Biochemist: The target is a PqqD family protein from Staphylococcus: MTLKKNLFVKYRTLNESGFLIKNNQAYQIDEVGILIWENIDGINNEEDIINIVSAKFNKEKKDIESDVKEFIKELYKNKLIE

The starting antibody Fv, numbered sequentially along each chain, is: VH: QVQLVQSGAEVKKPGSSVKVSCKASGGTLRPSLISWVRQAPGQGLEWMGWILPLLGIQNYAQKFQGRVIITADESSNTAYMELNSLKSEDTAVYYCAKKYFGQPPEGEKHGRNYFDIWGQGTMVTVSS VL: DIVLTQTPLSLPVSLGDQASISCRSSQSYLLSNGNNNLHWYLQKPGQSPKLLIYKVSNRYSGVPDRFSGSGSGTDFTLKISRVEAEDLGVYFCSQYRFGPPWTFGAGTKLELK

Here is the predicted structure of the unmutated complex.
């Protein structure tokens, strides 16, 4: 359904790398991960995120959707989203 | 020119702890991501965790969660890895490695995600 | 977790041979804008690993041009055009993307016949 950030996750950047921080455990994310994270807002669903990534990086959905889905799955696995 | 110098070899009994040091020279640790990796005799490399002192954050591999403590002391420019409740399977060479956080090389648009500076390694032997 | 599978695990060669080492990733790197976070390290006997190739195909400073990296998607290759004695050791591919863990292939031992 819609994707929502875990309220206890902090977001920081250093030298073009993003860091998602939960309980002083940090997860490094790149440029694409940053875009995905910024668009997880309790309103967008997974398909909305795929569309946003496709448009931003000028990539066809078929070429990127499995990678976006896997990234969102990793966010869920690490309890960074709810 | 950054160098990482690690503490000397150690022989430990099962159930004890070891604390390996990794001192940086030629630059400060604070903005660096320092990772710890081990290699059992004749085996591949196994990541243990990292620390980024500037942001006060760290991450531990799930296998070592609860047994490993990674810290840094900025005044001595030294990172530490402590491994508790040692077992014979923990016999390995332990390396620290530094990730470069600087401007990308010419032609690159992204930050670096590779470790280019490694310590010389510290042999830890766990035997009864 | 991303699993890196290297083949072969042992590669016996004669000096002057061409050598080719494969690394296959359990996940694609398409989202990295062509800048895949797949790297190659060489560990010579008794030494710590040293970076050879970063981001698939870029030679690190001081690495001879007989080393080349290529690949995309899930399949990556390190080639040595003419093996020299100083090239002997264990080659690891590695990756660091989307948080922990930093993972390595099992290694390929390049050794004399």
């Amino acid at each position: 359904m819609t994707l929502k950030k875990n309220l206890f996750v902090k977001y920081r950047t250093l030298n073009e790398s993003g860091f998602l921080i939960k309980n002083n455990q940090a997860y490094q994310i790149d440029e694409v991960g940053i875009l995905i994270w910024e668009n997880i807002d309790g309103i967008n669903n997974e398909e909305d995120i795929i569309n946003i990534v496709s448009a931003k990086f000028n990539k066809e959905k078929k070429d990127i959707e499995s990678d976006v889905k896997e990234f969102i799955k990793e966010l869920y696995k690490n309890k960074l989203i709810e | 020119q950054v160098q990482l110098v690690q503490s000397g070899a150690e022989v430990k009994k099962p159930g004890s702890s070891v604390k390996v040091s990794c001192k940086a020279s030629g630059g400060t640790l604070r903005p660096s991501l320092i990772s710890w990796v081990r290699q059992a005799p004749g085996q591949g490399l196994e990541w243990m965790g990292w620390i980024l002192p500037l942001l006060g954050i760290q991450n531990y591999a799930q296998k070592f969660q609860g047994r490993v403590i990674i810290t840094a002391d900025e005044s001595s420019n030294t990172a530490y890895m402590e491994l508790n409740s040692l077992k014979s399977e923990d016999t390995a060479v332990y390396y620290c490695a530094k990730k470069y956080f600087g401007q990308p090389p010419e032609g690159e648009k992204h930050g670096r995600n590779y470790f280019d500076i490694w310590g010389q390694g510290t042999m830890v032997t766990v035997s009864s | 977790d991303i699993v890196l599978t290297q083949t072969p695990l042992s590669l016996p060669v004669s000096l002057g041979d061409q050598a080719s080492i494969s690394c296959r990733s359990s996940q694609s790197y398409l989202l990295s804008n062509g800048n895949n976070n797949l790297h190659w390290y060489l560990q010579k006997p008794g030494q710590s690993p040293k970076l050879l190739i970063y981001k698939v195909s870029n030679r690190y400073s001081g690495v001879p041009d007989r080393f080349s990296g290529s690949g995309s998607g899930t399949d990556f290759t390190l080639k040595i055009s003419r093996v020299e004695a100083e090239d002997l050791g264990v080659y690891f591919c590695s990756q660091y993307r989307f948080g922990p863990p930093w993972t390595f292939g099992a290694g390929t031992k390049l050794e004399l016949k």

Structural biologist: Every structure here is a prediction, and every binding outcome is inferred from those structures rather than measured.

Biochemist: What do heavy-chain P104W and light-chain F98L do?

Structural biologist: P104 grazes target E16, and F98 rests against target F71. The mutant is predicted to impair binding. It has no reliable pose, so the cause stays open.

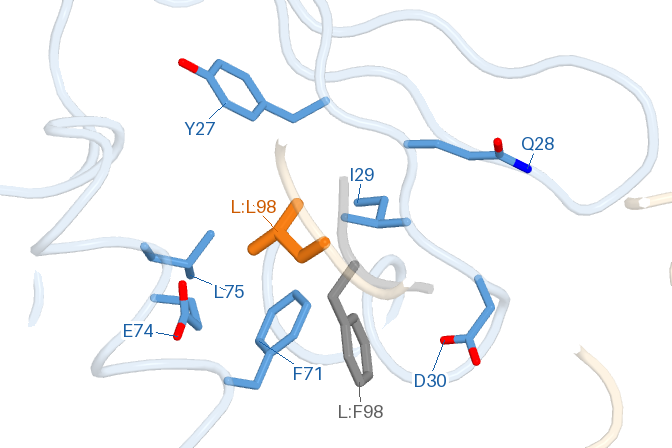
Light-chain F98L, with the old side chain gray, the new one orange, and target residues including Y27 and F71 blue. The close-ups each come from a single predicted structure, whose polar contacts are dashed; the text counts only contacts that most of the models share.

Biochemist: And heavy-chain L52I with light-chain F98Y and P100T?

Structural biologist: On the target, L52 touches L14 and F19, F98 touches F71, and P100 touches Y27. Predicted binding is impaired, with a pose too uncertain to interpret.

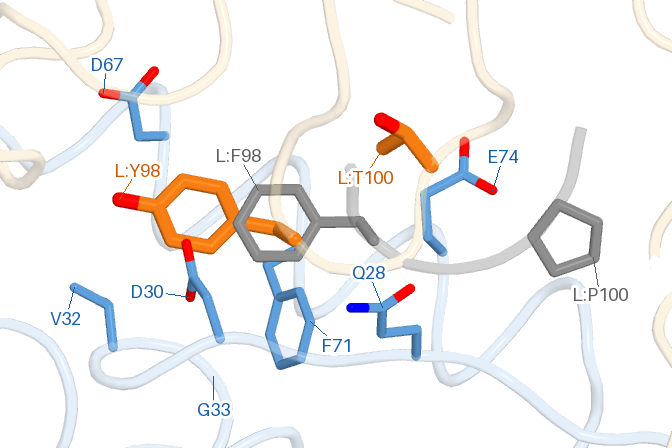
Light-chain F98Y and P100T near target Q28, F71 and E74.

Biochemist: What about heavy-chain N59S?

Structural biologist: N59 hydrogen-bonds to target Q25 and the A26 backbone. Serine is predicted to improve binding, making this the current lead. It keeps only the A26 bond, and heavy-chain G111 loses its bond to target E16, so the contacts don't explain the gain.

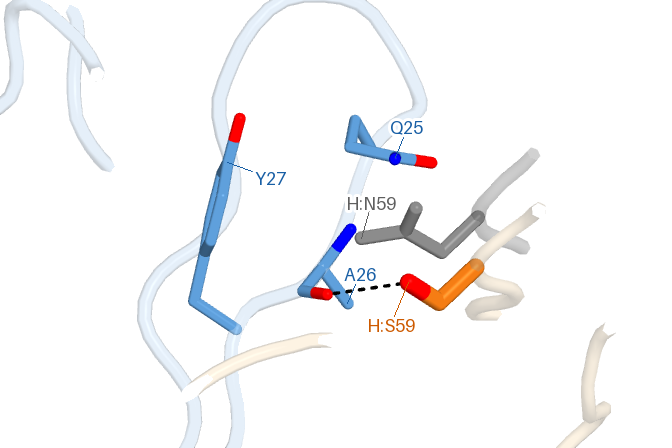
Heavy-chain N59S beside target Q25, A26 and Y27.

Biochemist: Heavy-chain W50I with light-chain Q27R?

Structural biologist: W50 lies against target F19 and A26, and Q27 against target E70. The pair is predicted to impair binding. R27 gains a salt bridge to E70, but I50 has no lasting contact, and heavy-chain Q58 loses its backbone bond to A26. Losing the broad aromatic ring probably outweighs the charge pairing.

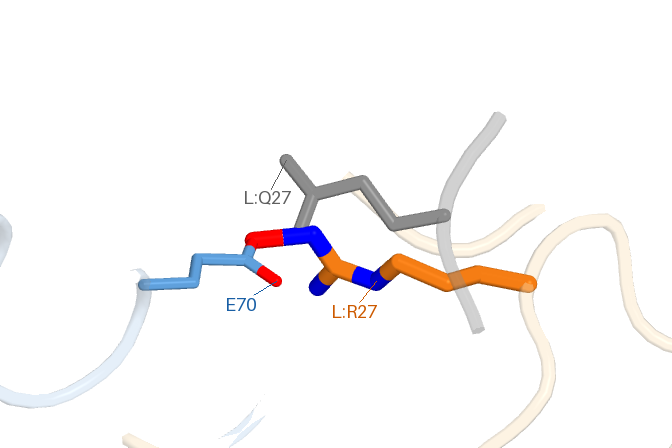
Light-chain Q27R beside target E70.

Biochemist: How does light-chain N33S fare?

Structural biologist: N33 only brushes target F57 and K59 in the current lead. Predicted binding is essentially unchanged, so the lead stays. Serine makes no persistent contact, but there was apparently little to lose.

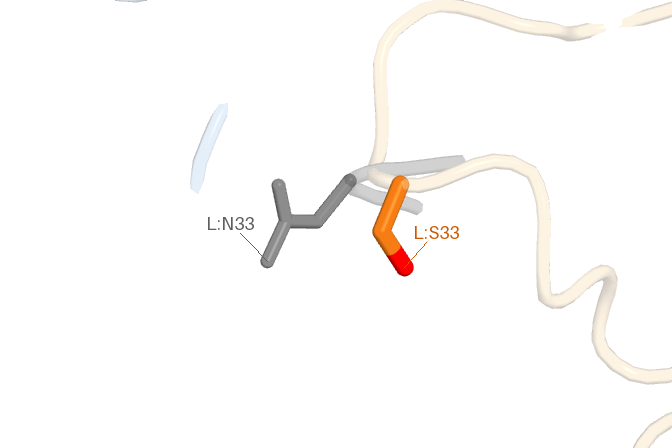
Light-chain N33S, with the old binder overlaid on the new pose.

Biochemist: Heavy-chain L54G with light-chain S28K and L30F?

Structural biologist: L54 contacts target L14, while S28 and L30 skim target D67. These changes are predicted to impair binding. F30 reaches target F71, but G54 and K28 hold nothing, and heavy-chain L55 and I57 lose target F19. The hydrophobic patch probably loosens.

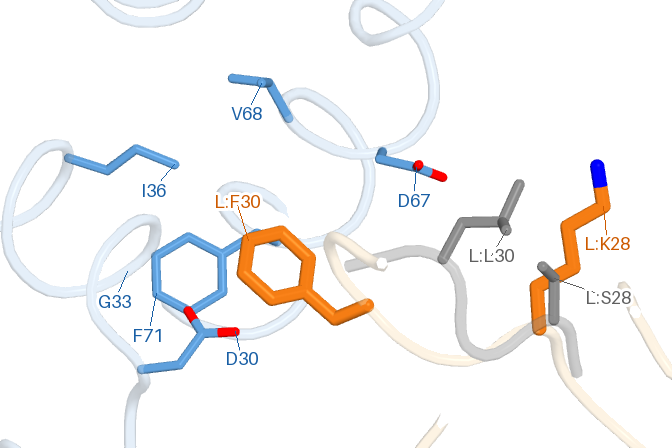
Light-chain L30F and S28K near target D67 and F71.

Biochemist: Heavy-chain Q58R with light-chain P100H?

Structural biologist: Q58 pairs backbone to backbone with target A26, and P100 touches target Y27. This mutant is predicted to improve binding and becomes the current lead. R58 keeps the pairing, and H100 grazes target E70 and E74. Heavy-chain S59 gains a hydrogen bond to target Q25, and light-chain Y96 one to target Q28's backbone. Those may help, though neither change can be credited alone.

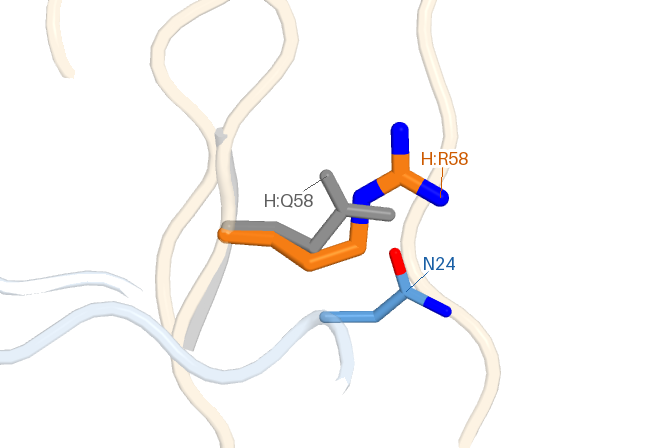
Heavy-chain Q58R near target N24.

Biochemist: What of heavy-chain L54F and R58I with light-chain F98H?

Structural biologist: L54 touches target L14, R58 bonds to target A26, and F98 now nestles among target Y27, I29, F71, E74, L75 and L80. Predicted binding is greatly impaired. F54 and I58 keep their contacts, while H98 hydrogen-bonds to target D30 but retains only I29 and F71. Polar histidine may suit this greasy pocket poorly, though it isn't tested alone.

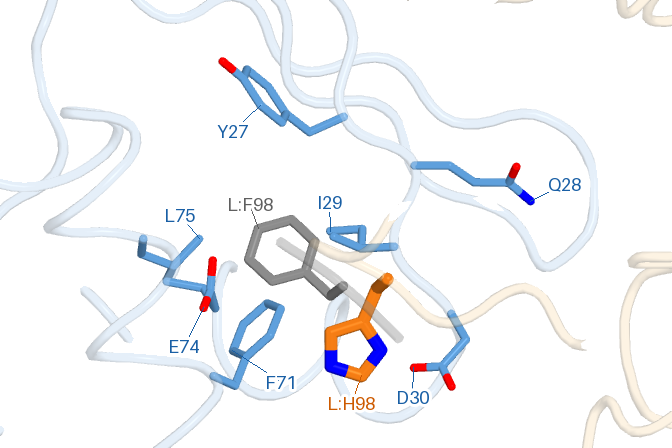
Light-chain F98H among target I29, D30 and F71.

Biochemist: Heavy-chain G102A with light-chain Y96D?

Structural biologist: G102 brushes target N15, and Y96 bonds to target Q28's backbone. The pair is predicted to impair binding severely. A102 still brushes N15, but D96 loses contact, probably because aspartate is too short to reach.

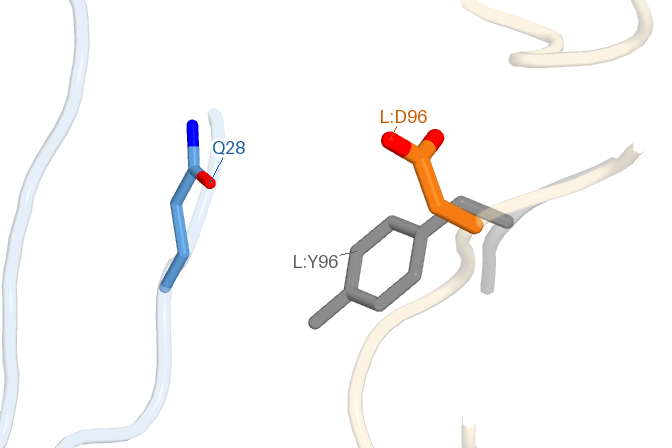
Light-chain Y96D near target Q28.

Biochemist: And heavy-chain G111N?

Structural biologist: G111 has no stable target contact. Predicted binding stays about level, and the change isn't kept. Asparagine hydrogen-bonds to target S17 and the N15 backbone, perhaps merely replacing bonds to water.

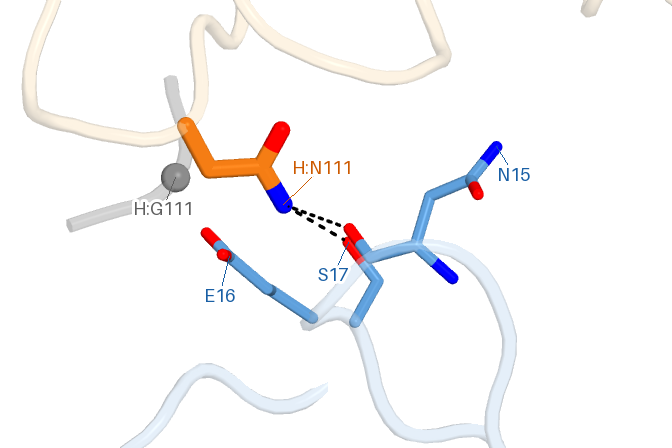
Heavy-chain G111N beside target N15, E16 and S17.

Biochemist: Heavy-chain S59L with light-chain G34Y?

Structural biologist: S59 bonds to target Q25 and A26, and G34 skims target K59. The mutant is predicted to impair binding sharply. L59 just leans on Q25, and Y34 finds no firm partner. Leucine's side chain cannot hydrogen-bond, which likely contributes.

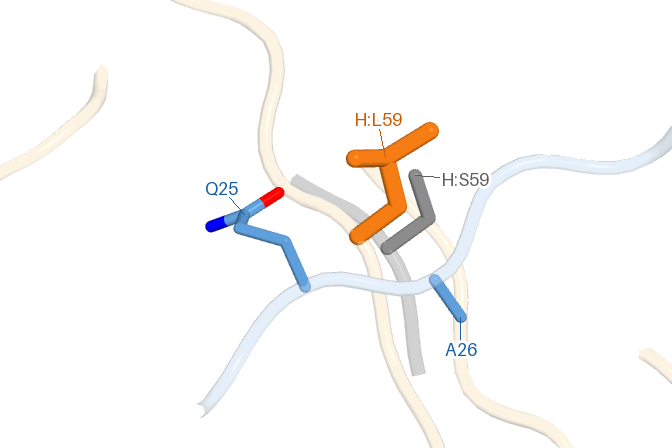
Heavy-chain S59L beside target Q25 and A26.

Biochemist: What about heavy-chain P53E and G102P?

Structural biologist: P53 has no regular target contact, and G102 grazes target N15. Together they are predicted to impair binding. Neither position's contacts change, though light-chain L31 loses target I64. Exchanging prolines may reshape the loops, but the contacts give no clear cause.

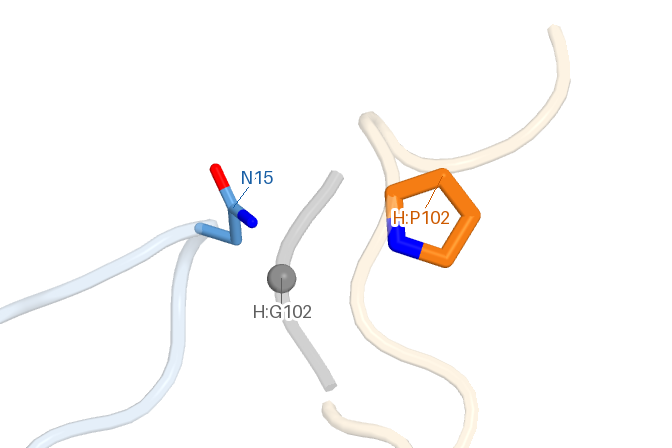
Heavy-chain G102P near target N15.

Biochemist: Heavy-chain L55V and R58K?

Structural biologist: L55 covers target L14 and F19, and R58 pairs with target A26. Predicted binding is strongly impaired. K58 keeps the backbone bond, whereas V55 touches only target R12, suggesting valine is too short for the hydrophobic patch.

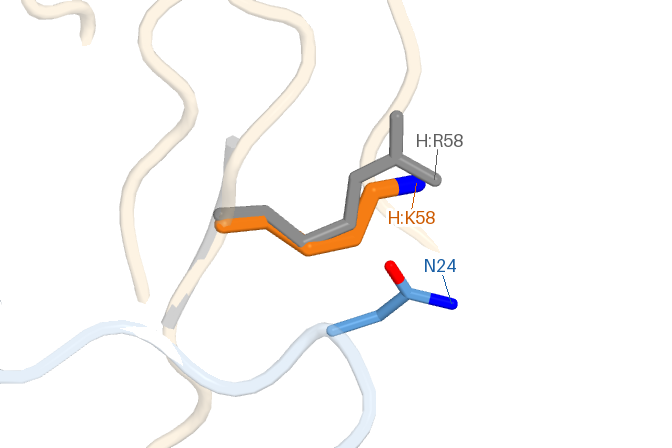
Heavy-chain R58K near target N24.

Biochemist: Light-chain L31S, S32P and W102Y?

Structural biologist: L31 contacts target V32, I64 and D67, S32 hydrogen-bonds to target D30, and W102 has no settled contact. The trio is predicted to improve binding and becomes the current lead. P32 sits against target V32, V53, F57, I64 and D67, while S31 and Y102 touch only lightly. Light-chain N33 gains target V32, and light-chain N35 bonds to D30. Proline plausibly fills this largely nonpolar surface better, but its effect isn't isolated.

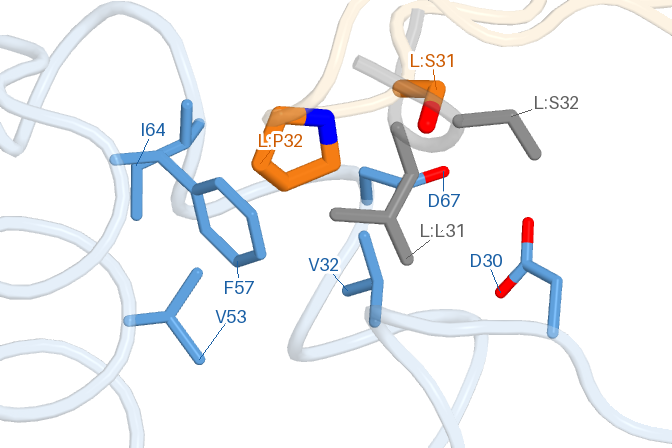
Light-chain S32P and L31S near target V32, V53, F57 and I64.

Biochemist: Heavy-chain G111N with light-chain L30N?

Structural biologist: G111 lacks a stable partner, and L30 skims target D63 and D67. Binding is predicted to stay much the same, so neither is kept. N111 bonds to target S17 and N30 remains peripheral, suggesting these contacts add little.

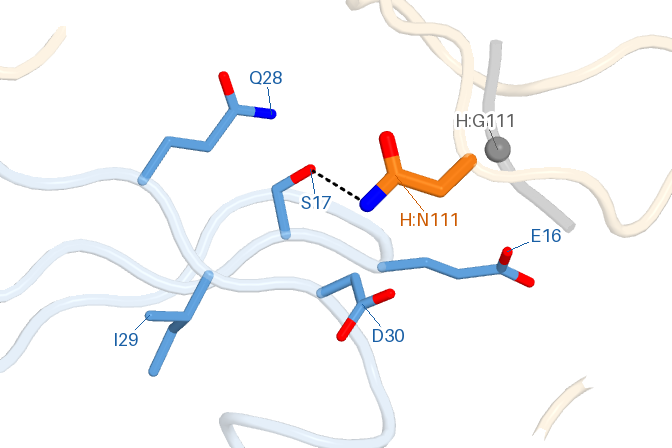
Heavy-chain G111N near target E16, S17 and Q28.

Biochemist: Heavy-chain L29I and I57L with light-chain N33S?

Structural biologist: L29 has no lasting contact, and I57 touches target F19, I21 and A26. N33 now bonds to target E31 and rests on target V32 and F57. The mutant is predicted to impair binding. Both heavy-chain positions behave as before, but S33 keeps only F57, and light-chain N35 loses target D30. N33S may cost more now that asparagine is better engaged.

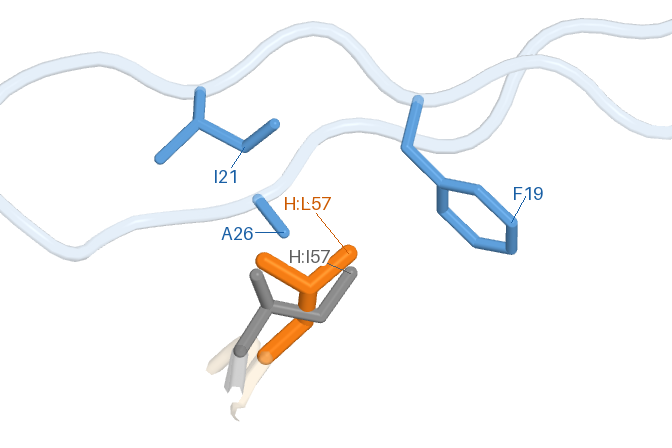
Heavy-chain I57L beside target F19, I21 and A26.

Biochemist: Heavy-chain I57M with light-chain N33P?

Structural biologist: I57 and N33 start from those same contacts. This pair is predicted to impair binding greatly. M57 keeps its partners and adds target R12, but P33 touches only target K59, and light-chain P32 loses target V53 and I64. A second proline probably distorts that loop.

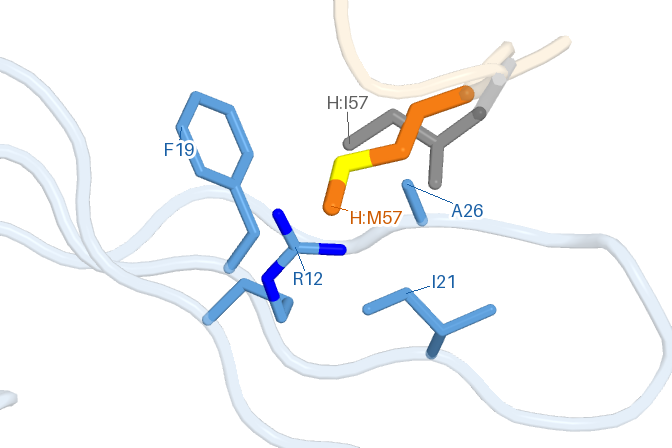
Heavy-chain I57M among target R12, F19, I21 and A26.

Biochemist: Heavy-chain L55D with light-chain G99V?

Structural biologist: L55 lies against target R12, L14 and F19, and G99 brushes target E74 and N78. Predicted binding is severely impaired. D55 forms a salt bridge with R12, and V99 presses on target Y27, E74 and N78. However, D55 leaves L14 and F19, and heavy-chain I57 loses target F19 and A26. A charge likely disrupts this hydrophobic cluster, though valine may contribute.

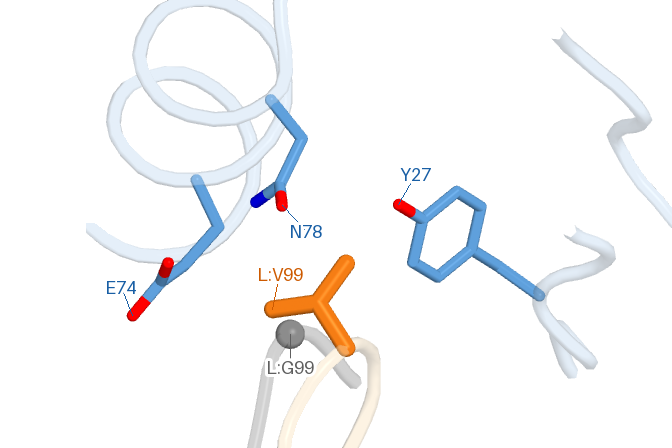
Light-chain G99V near target Y27, E74 and N78.

Biochemist: Which design comes out best?

Structural biologist: The one carrying heavy-chain Q58R and N59S with light-chain L31S, S32P, P100H and W102Y. It is predicted to improve binding greatly over the start, with a confidently modelled interface: VH: QVQLVQSGAEVKKPGSSVKVSCKASGGTLRPSLISWVRQAPGQGLEWMGWILPLLGIRSYAQKFQGRVIITADESSNTAYMELNSLKSEDTAVYYCAKKYFGQPPEGEKHGRNYFDIWGQGTMVTVSS VL: DIVLTQTPLSLPVSLGDQASISCRSSQSYLSPNGNNNLHWYLQKPGQSPKLLIYKVSNRYSGVPDRFSGSGSGTDFTLKISRVEAEDLGVYFCSQYRFGHPYTFGAGTKLELK

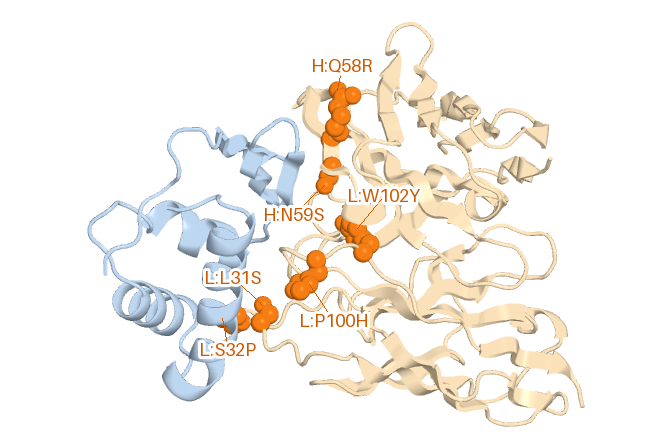
The whole complex, with the target pale blue, the binder pale orange and the changed side chains as orange spheres.

Biochemist: So what does this target want from a binder?

Structural biologist: The predictions favor nonpolar contact in three places. Heavy-chain W50, L52, L54, L55, I57 and F101 cover the patch around target L14 and F19 with aromatic and large aliphatic side chains. Light-chain F98 puts a phenyl ring in the pocket around target I29, F71 and L75. Light-chain P32 fits compactly against target V32, V53, F57 and I64.

They also favor well-placed hydrogen bonds. Heavy-chain R58's backbone and the small, polar S59 meet the target strand at Q25 and A26. Heavy-chain K99 and N113 and light-chain Y96 reach target Q28, while light-chain N33 and N35 engage target E31 and D30.

Although most changes come in groups, the predictions argue against shrinking or charging the heavy-chain hydrophobic cluster, placing leucine at heavy-chain 59, replacing light-chain Y96 or F98, or adding proline at light-chain 33. They don't favor trading hydrophobic contact for a salt bridge or hydrogen bond at the edge.